# Nanobody variants against a Streptomyces RidA family protein

Target, a RidA family protein from Streptomyces: MTAQIDRVNPDRLHSTPGYHHITVVEAARTAYLAGQCPLDPAGSVVGPGDLPAQIDQIAANAVIALGAVGARPEDVVRSVIYVVSEDAEVLGDAWTRLNDSVIAGAFTTASTLLGVAQLGYPGQLIEVDLTAALSD

Starting nanobody (VHH), numbered sequentially like the target: QVQLVESGGGLVQPGGSLRLSCVDSRSIEDILLMNWYRQAPGKERELVAALLKDGIAAYADSVKGRFTISRDNAKNTVYLQMRDLKPEDTAVYYCNLLDEETEEYTPWGQGTQVTVSS

Predicted starting complex, target first:
């Protein structure tokens, strides 16, 4: 069965910068990825204090994680982005870089962008939680 | 220690094509992820293409449809085929590889300069 993904922006809601208000999915299977962190394979945080470097490492990690189940960024149907910052401009910069990245397709569906006080690994500035629709 | 050599850059007019190469001096085919980055003057290095060993490729929006990443296992070489080049593609291009066995990324090489100008 081929996954069917329908991205919906109702006319009576505001325009969105790339994401859709609603994503409707019919899929044989659904993959819930653990939050993707900017760690190298040895488990060390890449680029402490360097948000762009951490975004790029998350993008590379997400390609690996999605590929392990035969998915591509375009198969992502839900994303949540956590950024360690109180500054909305920093959140916007993260959104922009993710939407220009190798996983940009992951952010065309239902998405949430949050500023948080702390993430789980010391020096971690960003985490990305992805859900993908899988075909048979 | 793995030594990567990037090559194939040069000066090209807008709309032109180049093929970049990245040669891994070790003859080992246990590479999980192959990446191309670029860094324009005064800008941060950015990931533009990624290729898994199983053949899944992903591209940044700025290069999607114009760039193709590929691998020749017999030559231990990763390629970036660039078509329809634009002035904003001007940068030094770098590759790095994730070795599945050692679980380490290769060190950055010297890169190869791509200049797109009329």
């Amino acid at each position: 069965m081929t996954a069917q993904i329908d991205r919906v922006n109702p006319d009576r809601l505001h325009s969105t910068p790339g994401y859709h208000h609603i994503t409707v999915v019919e899929a044989a299977r659904t993959a819930y990825l653990a939050g993707q962190c900017p760690l190298d394979p040895a488990g060390s945080v890449v680029g402490p204090g360097d948000l762009p470097a951490q975004i790029d490492q998350i993008a590379a990690n997400a390609v690996i994680a999605l590929g392990a189940v035969g998915a591509r960024p375009e198969d992502v149907v839900r994303s949540v982005i956590y950024v360690v910052s109180e500054d909305a401009e920093v959140l916007g910069d993260a959104w922009t870089r993710l939407n220009d990245s190798v996983i940009a397709g992951a952010f065309t569906t239902a998405s949430t962008l949050l500023g948080v006080a702390q993430l789980g690994y010391p020096g971690q500035l960003i985490e990305v939680d992805l859900t993908a629709a899988l075909s048979d | 220690q793995v030594q990567l050599v990037e090559s194939g850059g040069g000066l090209v007019q807008p709309g032109g094509s180049l093929r970049l190469s990245c040669v891994d001096s070790r003859s080992i085919e246990d590479i999980l992820l192959m990446n191309w980055y670029r860094q324009a003057p005064g800008k941060e290095r950015e990931l533009v293409a990624a290729l898994l060993k199983d053949g899944i490729a992903a591209y940044a929006d700025s290069v999607k449809g114009r760039f193709t990443i590929s691998r020749d296992n017999a030559k231990n070489t990763v390629y970036l085929q660039m078509r329809d080049l634009k002035p904003e593609d001007t940068a030094v291009y770098y590759c790095n590889l994730l070795d599945e066995e050692t679980e380490e990324y290769t060190p950055w090489g010297q890169g190869t300069q791509v200049t797109v100008s009329s």

All structures and shifts in binding below were computed from modelled interfaces, and none was measured.

Variant 1. For Y59→F/E103→Q, predicted binding improved. In CDR2, F59 only grazed target S101 and V102, as the tyrosine had. In CDR3, E103 had brushed target P41 and A42, whereas Q103 settled against P41. A neutral amide may lie more easily on a proline ring than a carboxylate does, though neither change was tested alone. This variant became the parent sequence.

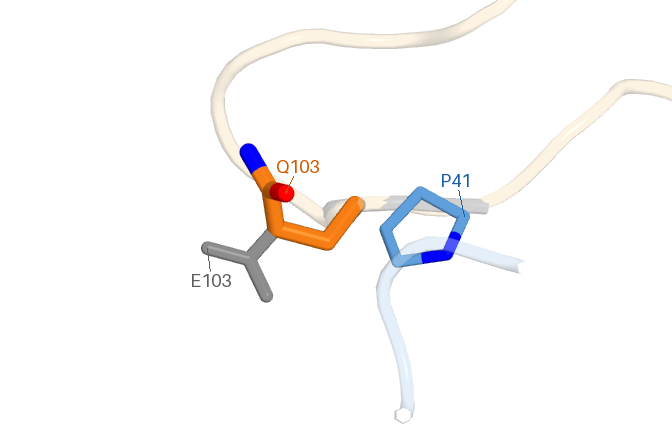
E103→Q beside target P41, with the old side chain gray, the new one orange and target residues blue. Here and below, any dashes link polar atoms that lie close in one sampled model; only those that persist from model to model count as bonds in the text.

Variant 2. With D30→N/F59→I introduced, the computed affinity rose. Position 30 in CDR1 had no steady contact with the target before or after, and I59 stayed at the fringe of target S101 and V102. The contacts did not explain the gain. Both changes were carried forward.

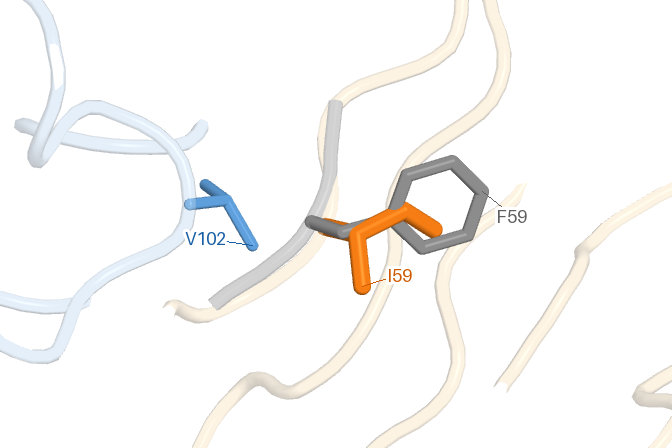
F59→I near target V102.

Variant 3. The predicted affinity of D54→L/Q103→E sank far below that of the parent sequence. D54 in CDR2 had lain just within reach of target G67, and Q103 had lightly touched target P41. The variant could not be placed reliably on the target. Since the starting design had accommodated E103, the leucine may have been the greater problem, but the two were not separated. Both were dropped.

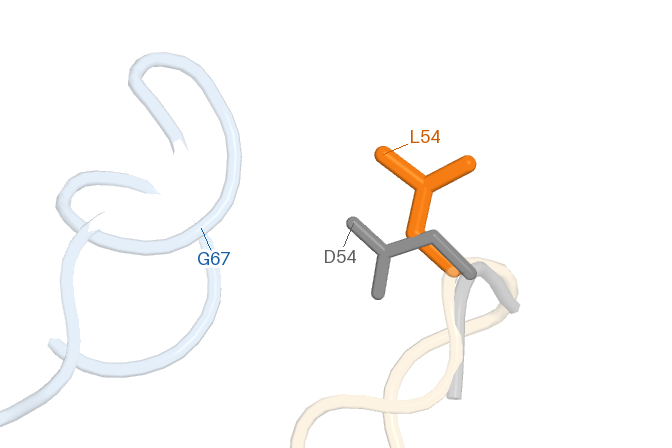
D54→L near target G67, with the variant overlaid on the earlier pose.

Variant 4. The modelled effect of Y105→S was a large loss of binding. In CDR3, Y105 had rested against target P41 and hydrogen-bonded to target Q57. Serine kept a hydroxyl but probably lacked the reach and surface to do both jobs. No dependable binding pose emerged, and Y105 stayed.

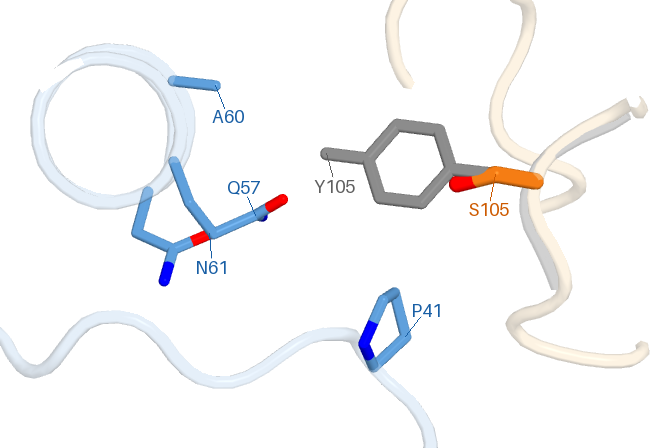
Y105→S with target P41, Q57, A60 and N61.

Variant 5. The verdict on L32→H/Y105→L was much poorer predicted binding. L32 in CDR1 had leaned on target I64, a nonpolar partner likely to suit histidine less well. Leucine at 105 could not reproduce the hydrogen bond to target Q57. Either change could have left the pose unresolved, and neither was kept.

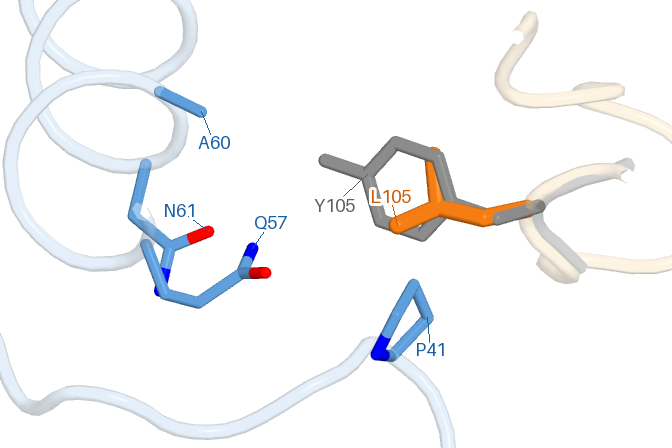
Y105→L overlaid on the earlier pose, with target P41, Q57, A60 and N61.

Variant 6. Y105→I was predicted to impair binding severely, and no convincing complex formed in the model. Isoleucine offered a nonpolar surface for target P41, but neither a flat ring nor a hydroxyl for target Q57. Hydrophobicity alone appeared insufficient here, and the change was discarded.

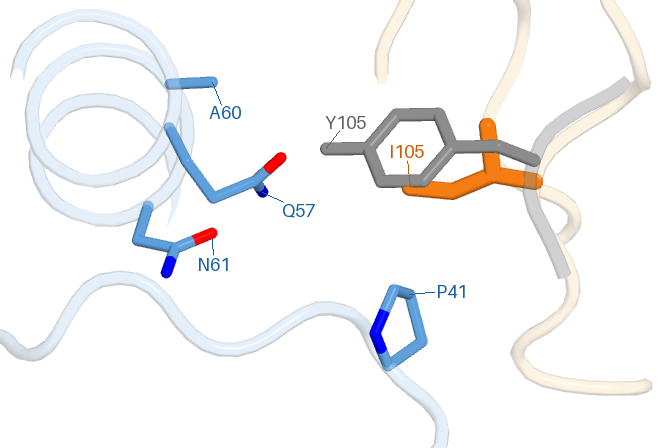
Y105→I with target P41, Q57, A60 and N61.

Variant 7. For Y105→G, predicted binding deteriorated sharply. Glycine left no side chain to meet target P41 or Q57, and may also have loosened CDR3. The binder's placement became uncertain, so the parent sequence stood.

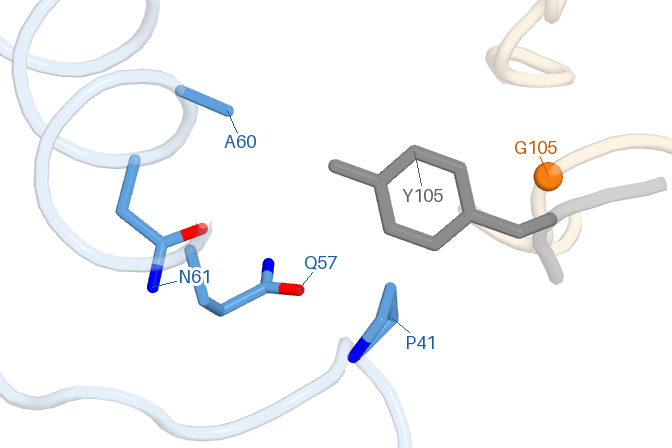
Y105→G with target P41, Q57, A60 and N61.

Variant 8. With L98→I introduced, the computed affinity fell steeply. L98 in CDR3 had shared target P41 with the binder's Y105, and its isomer gave no trustworthy pose. Moving the branch closer to the backbone may have spoiled the fit or the loop's conformation, suggesting that shape mattered even at equal size. L98 was retained.

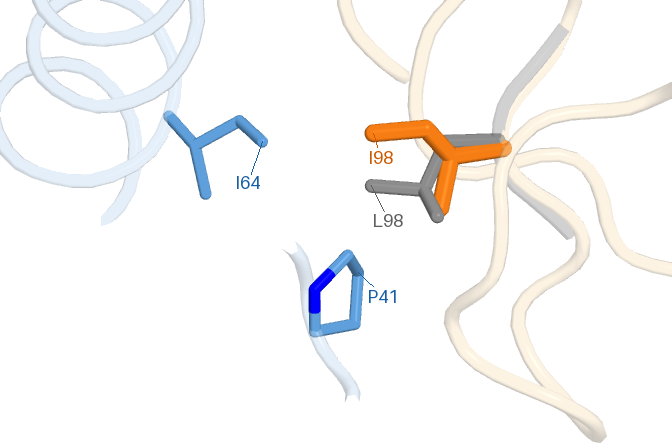
L98→I overlaid on the earlier pose, near target P41 and I64.

Variant 9. The predicted affinity of L33→I/L52→N dropped far below that of the parent sequence. L33 in CDR1 had covered target A60 and I64, while L52 in CDR2 had covered target V63 and I64. Reshaping one leucine and making the other polar probably disrupted this nonpolar helical patch, though the blame could not be divided. The pose was indeterminate, and both leucines stayed.

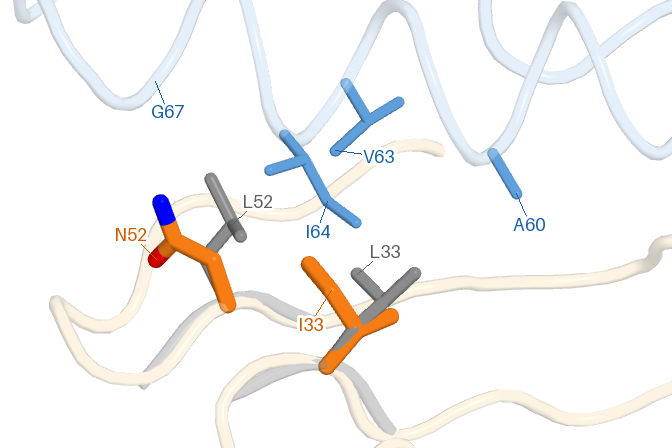
L33→I/L52→N overlaid on the earlier pose, with target A60, V63, I64 and G67.

Variant 10. The modelled effect of I56→Y was a large gain in binding. In CDR2 of the parent sequence, I56 had only skimmed target G67, A71 and R72. Y56 made fuller contact with target V63, R72 and P73. Its long, flat side chain seemed well suited to spanning the valine, the proline ring and the arginine's aliphatic stem. The gain came despite binder L47 losing its contact with target A60. This variant became the parent sequence.

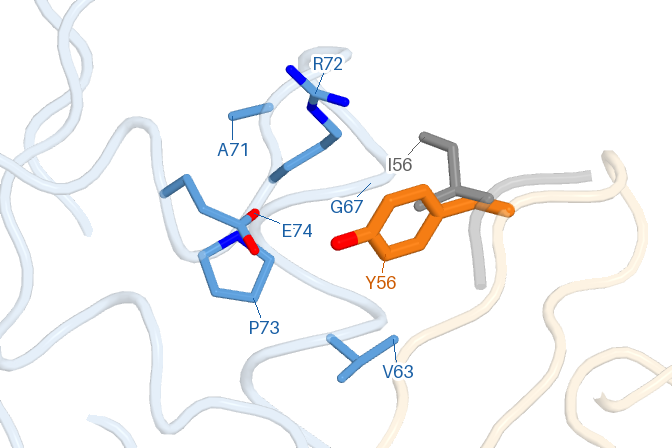
I56→Y with target V63, G67, A71, R72, P73 and E74.

Variant 11. The verdict on A50→W was far weaker predicted binding. A50 in CDR2 had made only marginal contact with target V102. The model found no reliable arrangement with tryptophan there, perhaps because the indole needed more room than the site offered. A50 was kept.

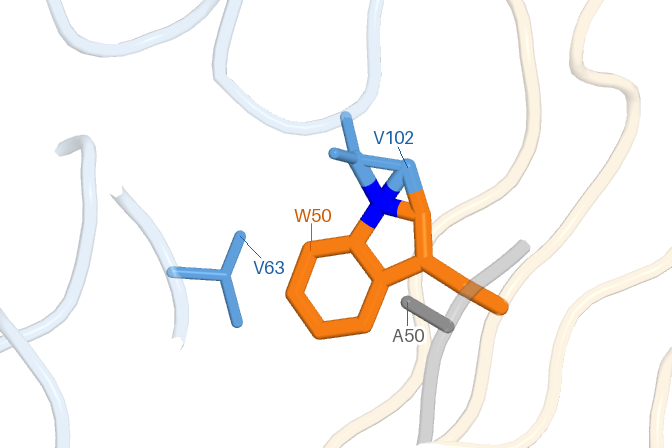
A50→W near target V63 and V102.

Variant 12. A58→M/Q103→L was predicted to weaken binding greatly. A58 in CDR2 had nestled against target V63 and V102, but M58 kept only V102. L103 maintained the contact with target P41 and added target I64. The pose shifted: binder L33 and A50 gained contacts with target V102, and binder L47 with target S101. Meanwhile, binder L33 left target I64, framework E44 left target P52, and framework R45 lost its backbone hydrogen bond to target R97. The new contacts apparently did not make up for the old, and both changes were dropped.

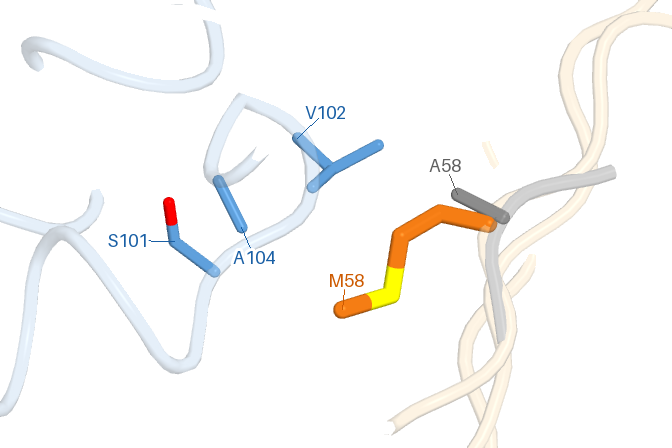
A58→M with target S101, V102 and A104, the old binder overlaid on the new pose.

Variant 13. For I59→W/Y105→K, predicted binding deteriorated badly, leaving no credible pose. Tryptophan added bulk where I59 had scarcely reached target S101 and V102. Lysine replaced the ring that lay on target P41 and bonded to Q57 with a flexible, charged chain. The single changes at 105 suggested that losing tyrosine was enough, so the role of W59 remained unknown. Neither was adopted.

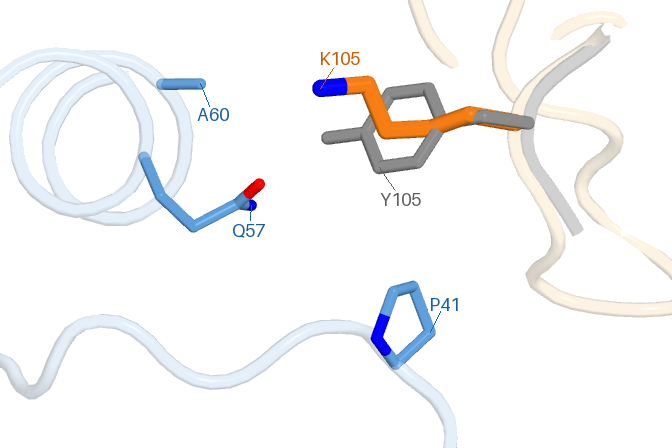
Y105→K overlaid on the earlier pose, with target P41, Q57 and A60.

Variant 14. With A58→F/Y105→N introduced, the computed affinity fell heavily. F58 gave up target V63 and lay along target D100, S101, V102 and A104. N105 lost target P41 and merely brushed Q57. In the shifted pose, binder L32, L33 and L47 picked up target V63, V102 and S101, respectively. However, binder L33 lost target I64, and binder L47 lost both its packing and its backbone hydrogen bond with target D56. As in variant 12, bulk at 58 may have displaced the binder, although a second change again clouded the cause. The parent sequence was retained.

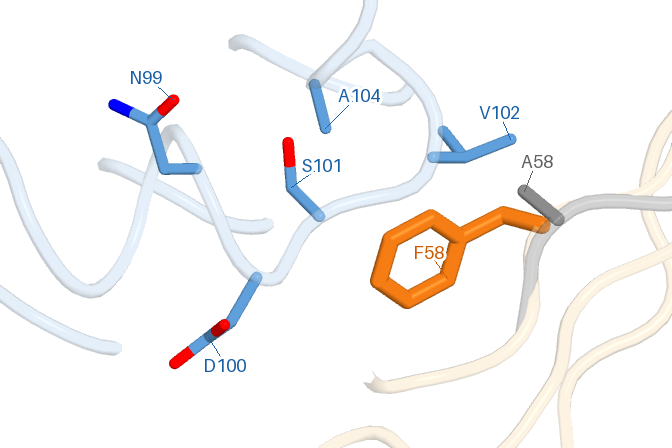
A58→F with target N99, D100, S101, V102 and A104, the old binder overlaid on the new pose.

Variant 15. The predicted affinity of L52→Q/L98→T sank well below that of the parent sequence. Glutamine brought an amide to the position facing target V63 and I64, while threonine shortened the side chain facing target P41 and, like isoleucine, branched near the backbone. Both plausibly eroded nonpolar contact. The complex could not be modelled with confidence, and the pair was discarded.

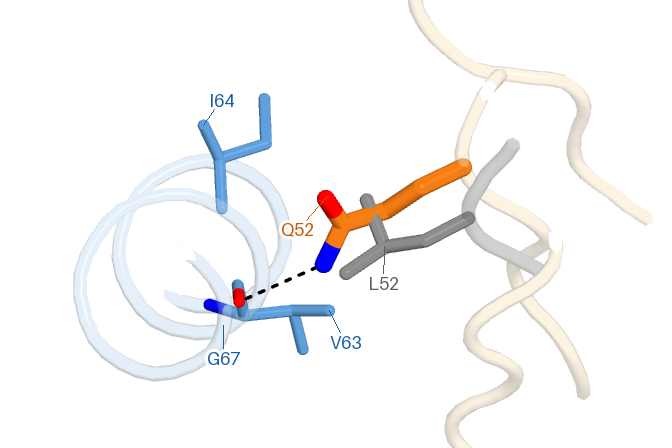
L52→Q with target V63, I64 and G67.

Variant 16. The modelled effect of D54→Y/L98→I was a steep decline in binding, with no settled pose. Tyrosine placed a large ring where D54 had just touched target G67, and isoleucine again replaced the leucine against target P41. L98→I alone had done similar harm in variant 8, so little could be concluded about Y54. Neither was carried forward.

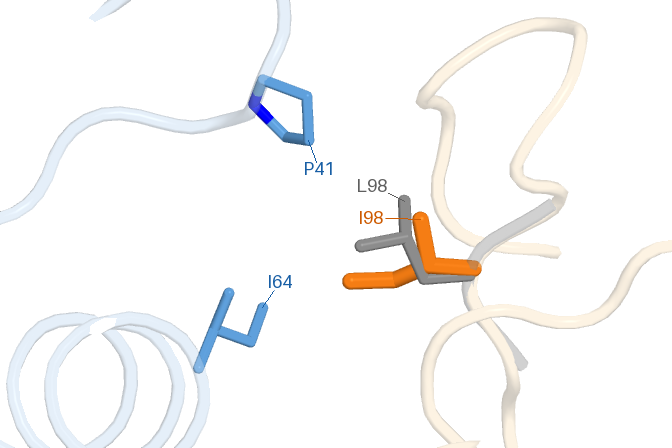
L98→I near target P41 and I64, with the variant overlaid on the earlier pose.

Variant 17. The verdict on L33→R/I59→L was much poorer predicted binding, and the binder's position was undetermined. Arginine introduced a long, charged side chain where L33 had met nonpolar target A60 and I64. This seemed a likelier cause than the conservative exchange at the edge of target S101 and V102, though neither was isolated. The parent sequence stood.

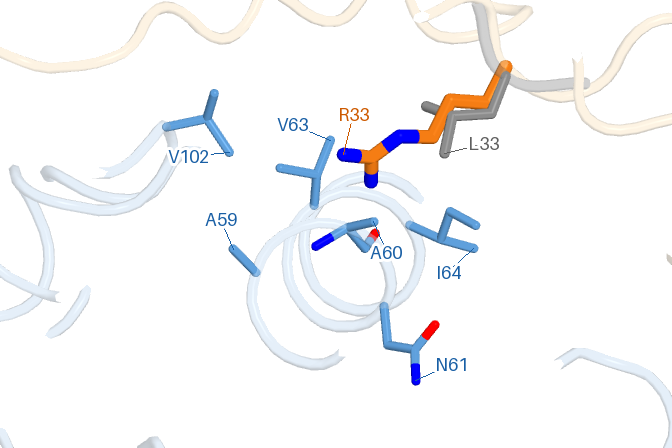
L33→R overlaid on the earlier pose, with target A59, A60, N61, V63, I64 and V102.

The best design was variant 10, which differed from the start by D30→N/I56→Y/Y59→I/E103→Q. Its predicted binding was far better than that of the starting design, with moderate confidence in the modelled interface.

Final sequence: QVQLVESGGGLVQPGGSLRLSCVDSRSIENILLMNWYRQAPGKERELVAALLKDGYAAIADSVKGRFTISRDNAKNTVYLQMRDLKPEDTAVYYCNLLDEETQEYTPWGQGTQVTVSS

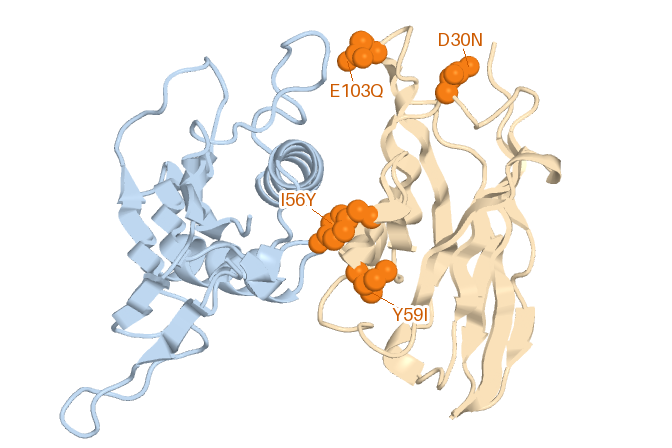
The final complex, with the target pale blue, the binder pale orange and side chains differing from the start as orange spheres.

For this target, the predictions favored nonpolar coverage of the helical patch at A60, V63 and I64, supplied by binder L33 and L52, and a tyrosine at binder position 56 extending from target V63 to R72 and P73. Around target P41, they favored binder L98 and Y105, the latter also hydrogen-bonding to target Q57. Neutral Q103 and I59 belonged to improved variants, but their individual contributions were unresolved.

The modelled interface also drew on the framework: binder R45 and L47 made backbone hydrogen bonds with target R97 and D56, respectively, binder D61 and S62 hydrogen-bonded to target D100, and binder K64 formed a salt bridge with target E74. None of these positions was varied.

The predictions argued most clearly against replacing binder Y105, branching position 98 near the backbone, or putting tryptophan at 50. On the weaker evidence of paired changes, they also favored keeping binder position 58 small beside target V63 and V102, and keeping polar or charged side chains out of binder positions 32, 33 and 52.